The target is the archaeal DNA-binding protein D5R99_05780.

Target sequence: MEDDELAELRQRRMAQMQQQQQAEAHEAEKQAQMDQQMQMVLMQYLEPEARERLNTIKLTKPDFARAVEQQIVILAQQGRLSSTQKITDAQLKQLLAQLVPQKKDFKIRRVG

Starting minibinder: SPEAAAIEILELILNILLQILRILLAKGKDPRKTRRIYRELRRAIRRARGSPRRLRRVIRRYARRVEDVADSQ

A model of the two together, with the target as the first chain:
């Protein structure tokens, strides 16, 4: 009698562990698929030099880089970007310059 | 139209700033200040709609504030 109850408890705990492992694996796979889809879009709409610049920024300002990447994906989904005329490094650099403000005393007033 | 293209770019920049704030909110980074700046920025964008001059002013004002929140604790 106790042996039957122990076996049932063991089987139930094994099923719970398997269900939890399956849920964790499913969520991890879903996240990887979303990341892969984002990277595929970025490769289609950014020239390699521009992608490299974003990857460099990601090392020091990951939240900033992610926001830029997400907005590029949104524009692509809206049909507002060209996959044949990709965003160049110069265009990205110009856009980023407006997002990162210069320090207060960067601009010295000149008497001309 | 050149004006429509300029507005589109300026709104992209402002949407990037909003997205930075959303990411910071999800991380719980200074949530009261971050939420206040987010709401202020959304309101400022709405008021500046259709004017490249006003949109540029909003970018200049909020880009610094967003960077300060992102860099601070």
């Amino acid at each position: 009698m106790e042996d039957d109850e122990l076996a049932e408890l063991r089987q139930r705990r094994m099923a719970q562990m398997q269900q939890q492992q399956q849920a964790e694996a499913h969520e991890a796979e879903k996240q990887a698929q979303m990341d892969q889809q984002m990277q595929m879009v970025l490769m289609q709409y950014l020239e390699p030099e521009a992608r490299e610049r974003l990857n460099t920024i990601k090392l020091t300002k990951p939240d900033f880089a992610r926001a830029v990447e997400q907005q590029i994906v949104i524009l692509a989904q809206q049909g507002r970007l060209s996959s044949t005329q990709k965003i160049t490094d110069a265009q990205l650099k110009q856009l980023l310059a407006q997002l990162v403000p210069q320090k207060k005393d960067f601009k010295i007033r000149r008497v001309g | 139209s050149p004006e429509a293209a300029a507005i589109e770019i300026l709104e992209l920049i402002l949407n990037i700033l909003l997205q930075i704030l959303r990411i910071l909110l999800a991380k719980g980074k200074d949530p009261r200040k971050t939420r206040r700046i987010y709401r202020e920025l959304r309101r400022a964008i709405r008021r500046a709609r259709g004017s490249p001059r006003r949109l540029r002013r909003v970018i200049r004002r909020y880009a610094r504030r967003v960077e300060d929140v992102a860099d601070s604790q």

Nothing here is measured in a lab: every structure and every outcome is a computed prediction.

Round 1. With L17F, would the binder be expected to hold the target more firmly?

Prediction: No, less firmly. In the starting design, our first baseline, Leu17 sits on the binder's first helix and rests against the target's Leu99. With phenylalanine there, the binder can no longer be placed on the target with confidence. Both side chains are hydrophobic, so the ring's size or shape is the likely problem. Leu17 stays.

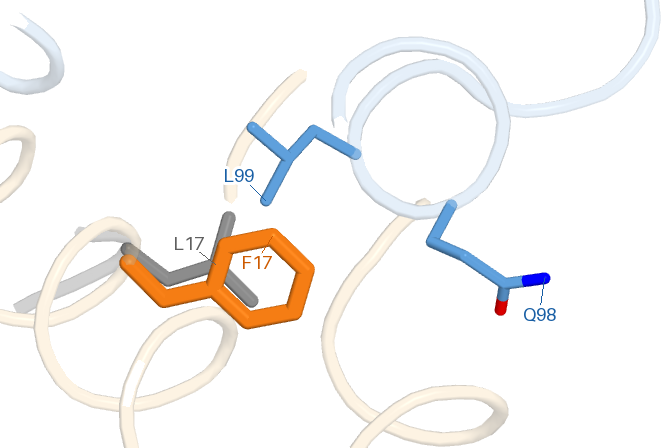
L17F beside the target's Gln98 and Leu99, with the old side chain in gray, the new one in orange and target residues in blue. Only one of the repeated predictions is pictured each time, with dashes for its possible hydrogen bonds; some don't hold up in repeat predictions, and the text doesn't count them.

Round 2. After I16M, how well is the binder predicted to bind?

Prediction: Probably less well than before. The binder's Ile16 lies in the middle of the first helix's binding face, touching the target's Ala67, Val68, Gln71 and Leu99. Methionine yields no reliable model of the complex. A compact, branched side chain may fill this space better than a long, flexible one, and the baseline keeps isoleucine.

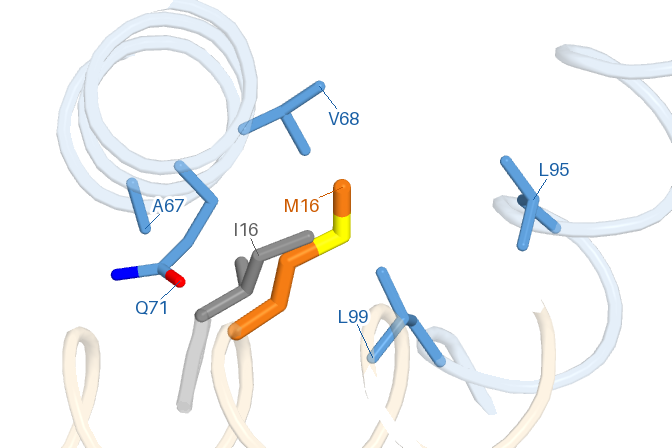
I16M with the target's Ala67, Val68, Gln71, Leu95 and Leu99.

Round 3. Is it true that I23Y would leave predicted binding unaffected?

Prediction: No, binding would drop. Further along the same binder helix, Ile23 lies against the target's Asp63, Arg66 and Ala67. Tyrosine might seem a reasonable partner for such a partly polar patch, but it leaves the binder's position uncertain, perhaps because the ring needs too much room. The substitution is dropped.

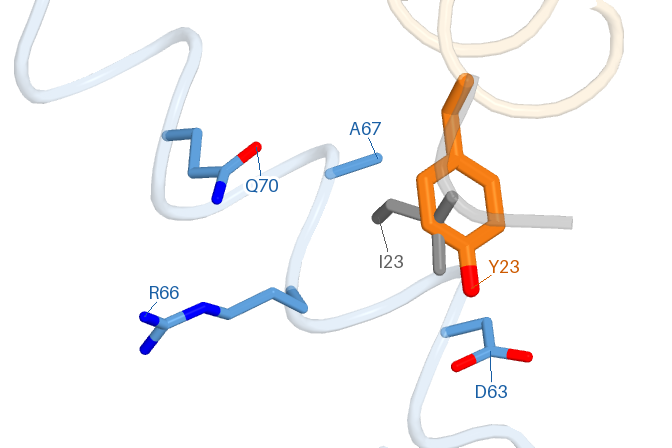
I23Y near the target's Asp63, Arg66, Ala67 and Gln70.

Round 4. Would you expect K27H to loosen the binder's hold?

Prediction: Yes, it loosens. Lys27, on the binder's first helix, forms a salt bridge with the target's Asp63. Histidine is shorter and mostly uncharged at neutral pH, so it probably cannot replace that pairing. No dependable bound structure emerges, and lysine remains.

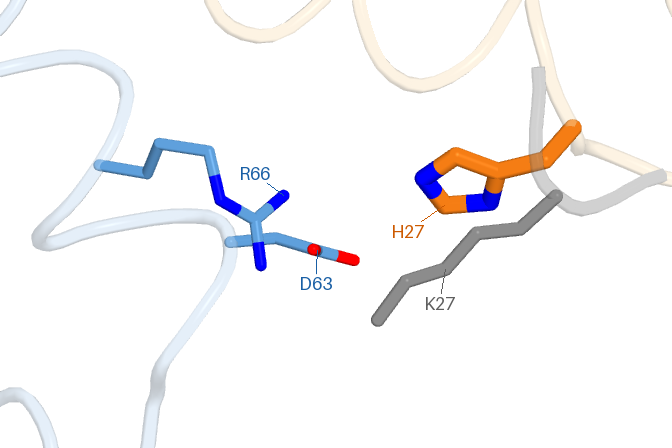
K27H alongside the target's Asp63 and Arg66.

Round 5. How does the modelled binding of the A63W variant compare with the baseline's?

Prediction: It binds more weakly. The binder's Ala63, on its third helix, meets Pro101 in a target loop. Tryptophan replaces a single methyl group with the largest side chain available, and the complex becomes too uncertain to interpret. Crowding against the loop is a plausible cause. Alanine stays.

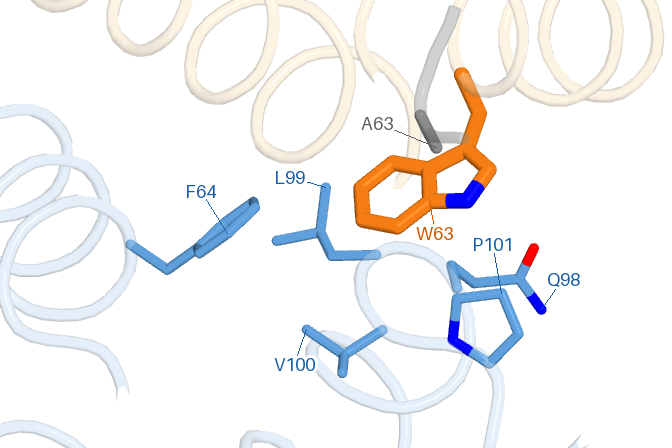
A63W with the target's Phe64, Gln98, Leu99, Val100 and Pro101.

Round 6. If the binder carried I13V, would its predicted hold be firmer?

Prediction: No, about as firm as before. Ile13, on the binder's first helix, nestles against the target's Leu95, Gln98 and Leu99. Valine is one carbon smaller but similarly branched, and it reaches all three. The extra carbon seems dispensable in this design, though with no gain the baseline keeps Ile13.

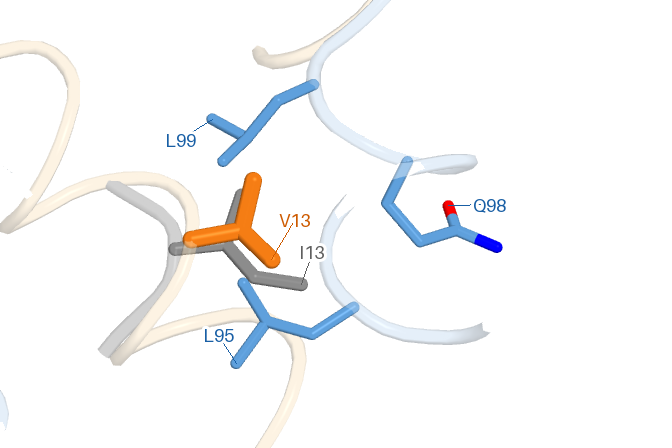
I13V beside the target's Leu95, Gln98 and Leu99.

Round 7. How well should we expect the binder to bind after L12R?

Prediction: Probably less well than before. Leu12, also on the binder's first helix, contacts the target's Gln71, Leu75 and Leu95. The arginine variant has no convincing docked position. It would bring a positive charge to a largely greasy spot near the target's own Arg80, which may explain the loss. Leucine is retained.

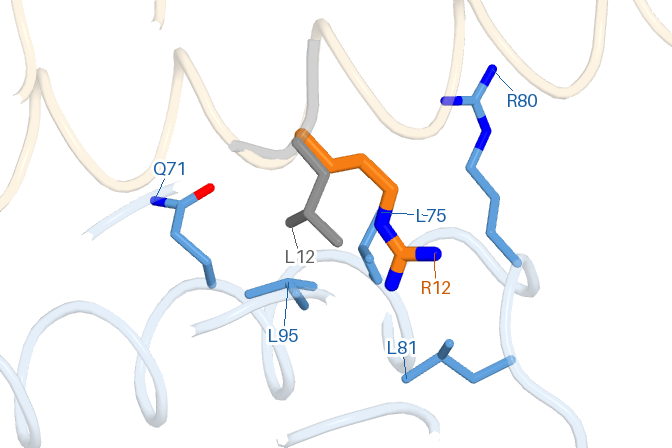
L12R laid onto the earlier design's pose, with the target's Gln71, Leu75, Arg80, Leu81 and Leu95.

Round 8. Would Q19S leave computed binding where it is?

Prediction: Yes, essentially unaffected. On the binder's first helix, Gln19 touches the target's Ala67 and Gln70 and hydrogen bonds to the latter. Serine keeps the Ala67 contact and bonds to the target's Gln71 instead. One polar interaction appears to stand in for another, and the baseline does not change.

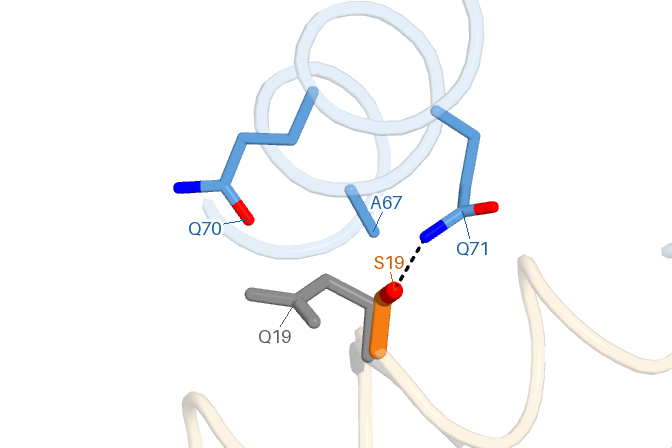
Q19S with the target's Ala67, Gln70 and Gln71.

Round 9. Should we expect I23E to loosen the binder's grip?

Prediction: Yes, it loosens. Glutamate at binder position 23 could in principle pair with the target's Arg66, but the patch that isoleucine covers also includes Ala67 and the negatively charged Asp63. No trustworthy complex results. Taken with the tyrosine variant, this suggests that a moderately sized nonpolar side chain suits the site. Ile23 stays.

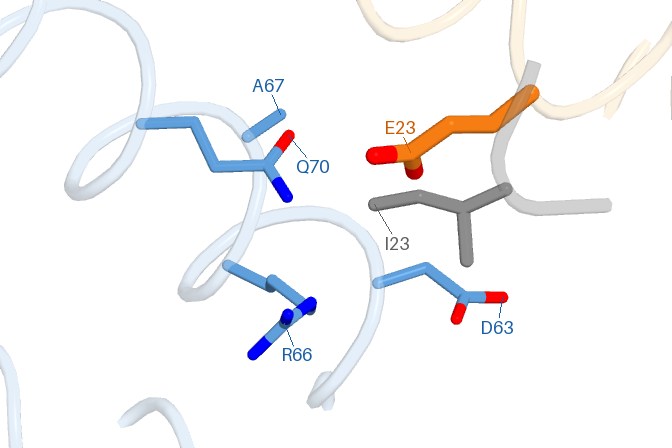
I23E near the target's Asp63, Arg66, Ala67 and Gln70.

Round 10. Compared with the baseline, how is the I13M variant predicted to bind?

Prediction: About as well as the baseline. Methionine preserves isoleucine's contacts with the target's Leu95, Gln98 and Leu99, and the binder's Ala63 picks up a contact with Leu99 too. Position 13 apparently tolerates a flexible hydrophobic chain, but the added contact brings no clear benefit. The substitution is not carried forward.

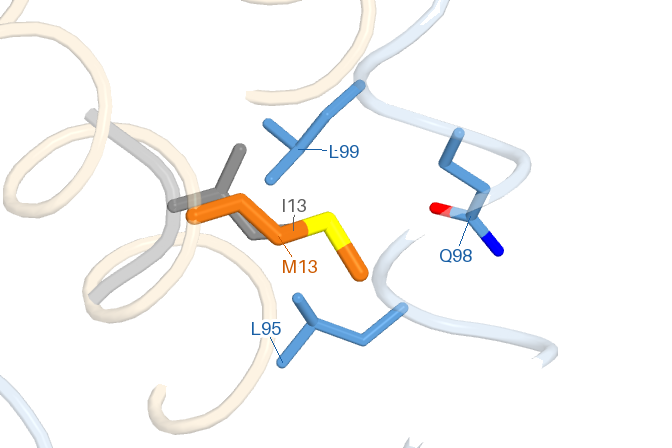
I13M alongside the target's Leu95, Gln98 and Leu99.

Round 11. Would N15A give the binder a firmer modelled hold?

Prediction: No, about as firm as before. Asn15, on the binder's first helix, only grazes the target's Gln71, while alanine settles against it. Trading a marginal polar contact for a small nonpolar one seems to be an even exchange, so Asn15 remains.

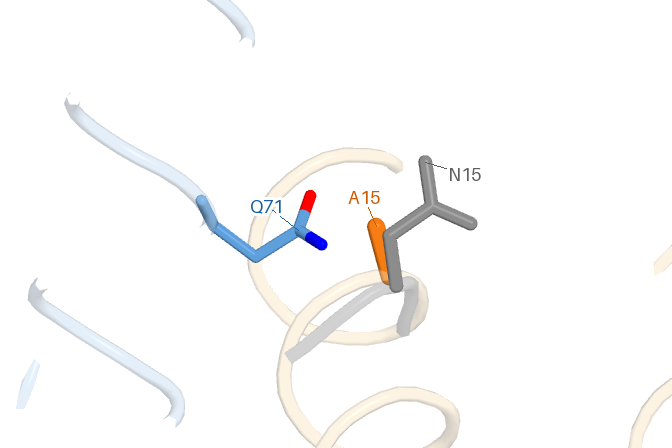
N15A beside the target's Gln71.

Round 12. After I9F, how well is the binder expected to bind?

Prediction: Probably far better than before. Ile9, on the binder's first helix, makes no consistent contact with the target. Phenylalanine reaches the target's Gln94 and Leu95, and elsewhere the binder's Glu67 gains a contact with the target's Phe64. The ring likely spans a gap that isoleucine cannot, extending the hydrophobic face. The I9F variant becomes the baseline.

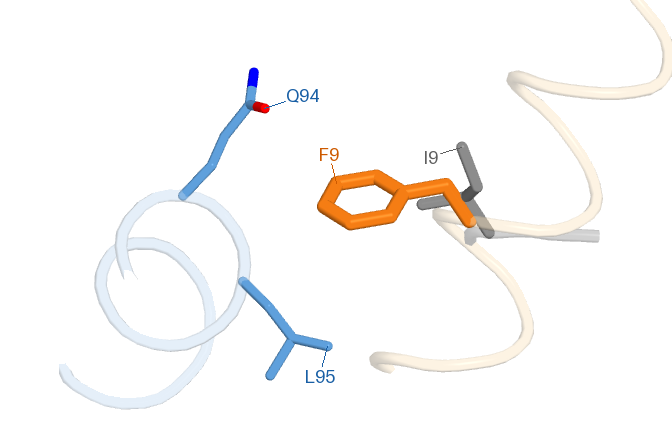
I9F with the target's Gln94 and Leu95.

Round 13. Is it true that N15S would make no difference to predicted binding?

Prediction: No, binding would drop sharply. Where the binder's Asn15 just brushes the target's Gln71, serine forms a hydrogen bond to it. Meanwhile the binder's Glu67 loses its contact with the target's Phe64. The local contacts do not explain so large a fall, but they show that a new hydrogen bond is no guarantee of improvement. Asn15 is kept.

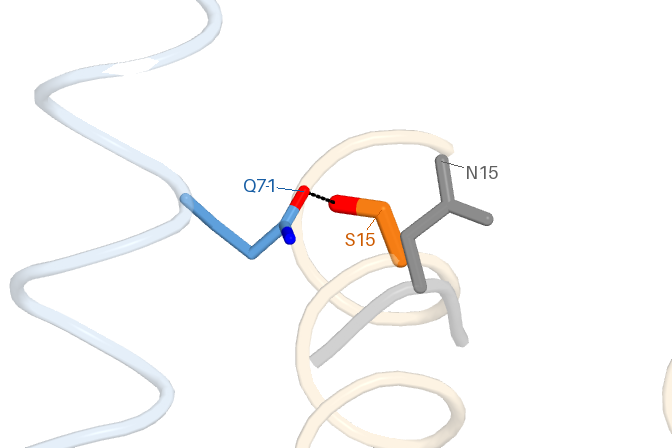
N15S next to the target's Gln71.

Round 14. Would you expect the hold to loosen with K27I?

Prediction: Yes, it loosens greatly. Isoleucine cannot make the salt bridge that joins the binder's Lys27 to the target's Asp63, and the bound arrangement becomes uncertain. Histidine and isoleucine both fare worse than lysine, which points to a need for a long, positively charged side chain. Lys27 stays.

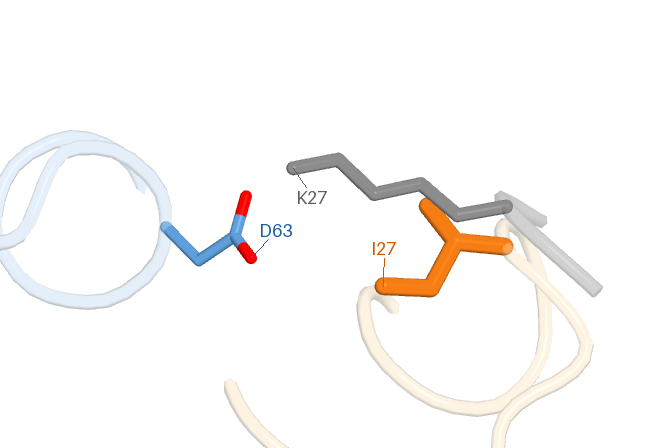
K27I with the target's Asp63.

Round 15. How does the I13F variant compare with the baseline in predicted binding?

Prediction: It binds far more weakly. In this baseline, the binder's Ile13 touches the target's Gln98 and Leu99. Phenylalanine leaves no credible placement for the binder. The ring that helps at position 9 is probably too bulky one helical turn away, where smaller side chains already reach the target. The baseline stands.

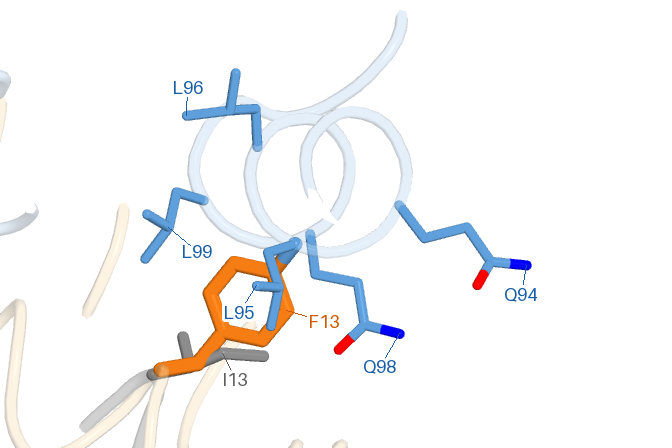
I13F among the target's Gln94, Leu95, Leu96, Gln98 and Leu99.

Round 16. With A63I, would the binder be predicted to hold on more firmly?

Prediction: No, far less firmly. Isoleucine still meets the target's Pro101, as alanine does, and the binder's Asn15 gains a contact with the target's Gln71. However, the binder's Glu67 loses both its salt bridge to the target's Lys61 and its contact with Phe64. As with tryptophan, extra bulk may keep the third helix from sitting close. Ala63 remains.

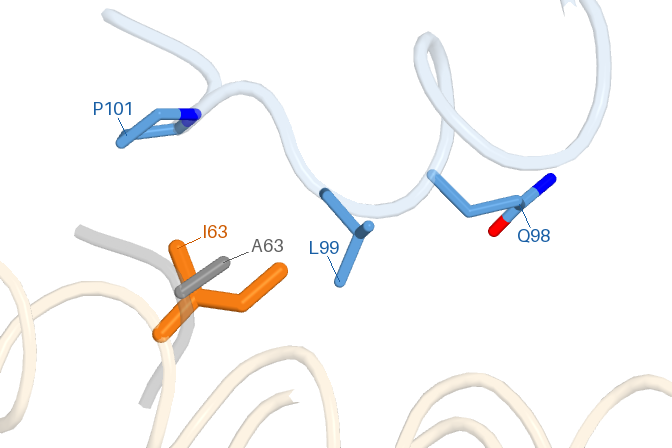
A63I beside the target's Gln98, Leu99 and Pro101.

Round 17. How well is the binder predicted to bind after I13V, this time with Phe9 present?

Prediction: Probably better than before. Valine touches the target's Leu95 as well as Gln98 and Leu99, whereas isoleucine in this baseline misses Leu95. The binder's Phe9 also extends to the target's Gln98. The smaller neighbor may give the ring room to settle, which would explain why the same substitution is neutral in round 6. I13V joins I9F in the baseline.

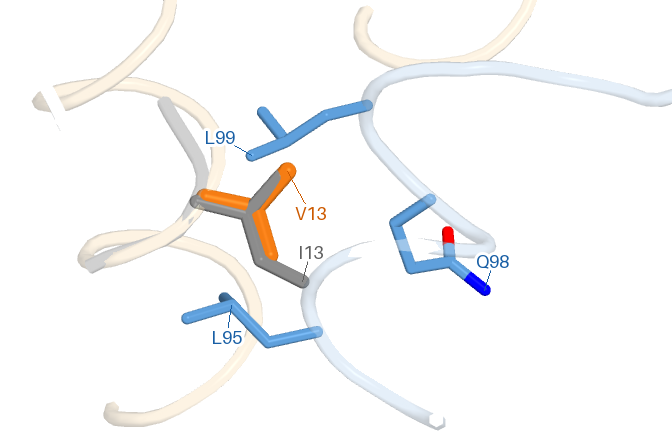
I13V with the target's Leu95, Gln98 and Leu99.

Round 18. Would E67F leave modelled binding unaffected?

Prediction: No, binding would drop steeply. Glu67, on the binder's third helix, pairs with the target's Lys61 and leans on Phe64. Phenylalanine keeps Phe64 and adds the target's Leu99, but gives up the charge.

Other contacts shift as well. The binder's Glu8 and Asp71 lose their salt bridges to the target's Arg80 and Lys61, respectively, and the binder's Ala63 parts from the target's Pro101. These losses seem to outweigh the new packing, which also includes the binder's Asn15 against the target's Gln71. Glu67 stays.

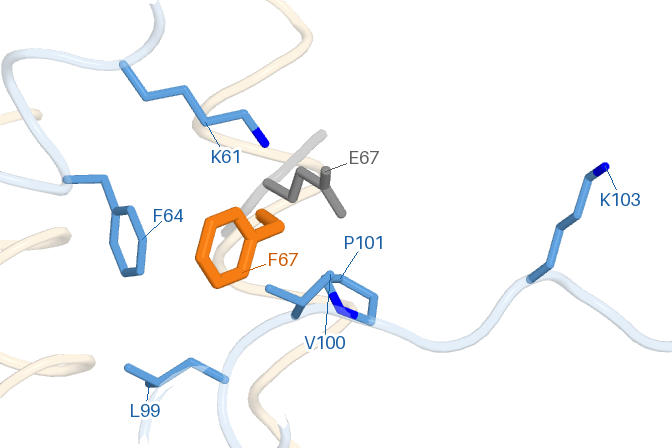
E67F with the target's Lys61, Phe64, Leu99, Val100, Pro101 and Lys103.

Round 19. Would you expect V13T to loosen the binder's hold?

Prediction: Yes, by a large margin. Threonine has nearly valine's shape, with a hydroxyl in place of one methyl group. It hydrogen bonds to the target's Gln98 and still touches Leu99, but no longer meets Leu95. The binder's Glu67 also loses the target's Phe64, and its Asp71 loses the bridge to the target's Lys61. A polar group is probably costly between these leucines, and Val13 is retained.

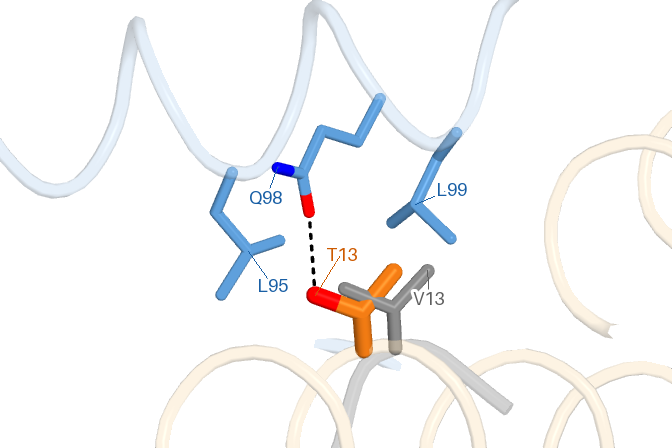
V13T near the target's Leu95, Gln98 and Leu99.

The best design of the series carries I9F and I13V, and is predicted to bind far better than the start, with a confidently modelled interface.

Final sequence: SPEAAAIEFLELVLNILLQILRILLAKGKDPRKTRRIYRELRRAIRRARGSPRRLRRVIRRYARRVEDVADSQ

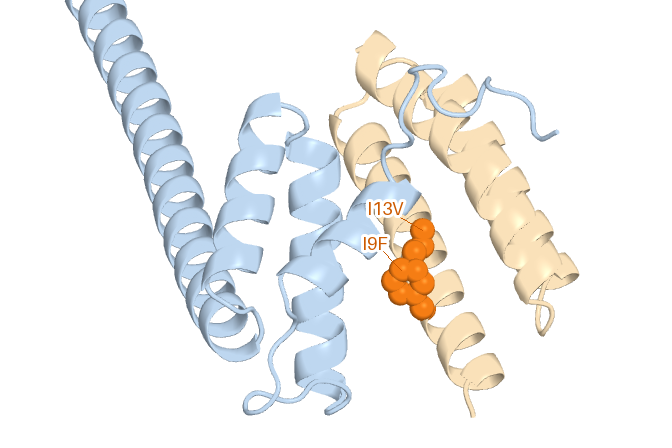
The whole final complex, with the target in pale blue, the binder in pale orange and the side chains changed by I9F and I13V as orange spheres.

For this target, the predictions favor a hydrophobic stripe along the binder's first helix, made of Phe9, Leu12, Val13, Ile16, Leu17, Ile20 and Ile23. It covers the target's helical surface around Phe64, Ala67, Val68, Leu75, Leu95 and Leu99. An aromatic ring is favored at binder position 9, where isoleucine falls short of the target, and it works best with a small, nonpolar valine at 13. Elsewhere in the stripe, the existing leucines and isoleucines beat every replacement tried.

Around that stripe, the predictions favor complementary charges: the binder's Lys27 against the target's Asp63, and its Glu67 against the target's Lys61. The binder's Glu8 and Asp71 add bridges to the target's Arg80 and Lys61, though neither is tested directly. Binder position 63 does best as a small alanine facing the target's Pro101. In the starting design, binder position 19 accepts serine and 15 accepts alanine, although serine at 15 fares much worse than asparagine in the Phe9 design.

The changes they disfavor in the binder are rings at 13, 17 and 23, methionine at 16, arginine at 12, threonine at 13, glutamate at 23, extra bulk at 63, and loss of the charge at 27 or 67.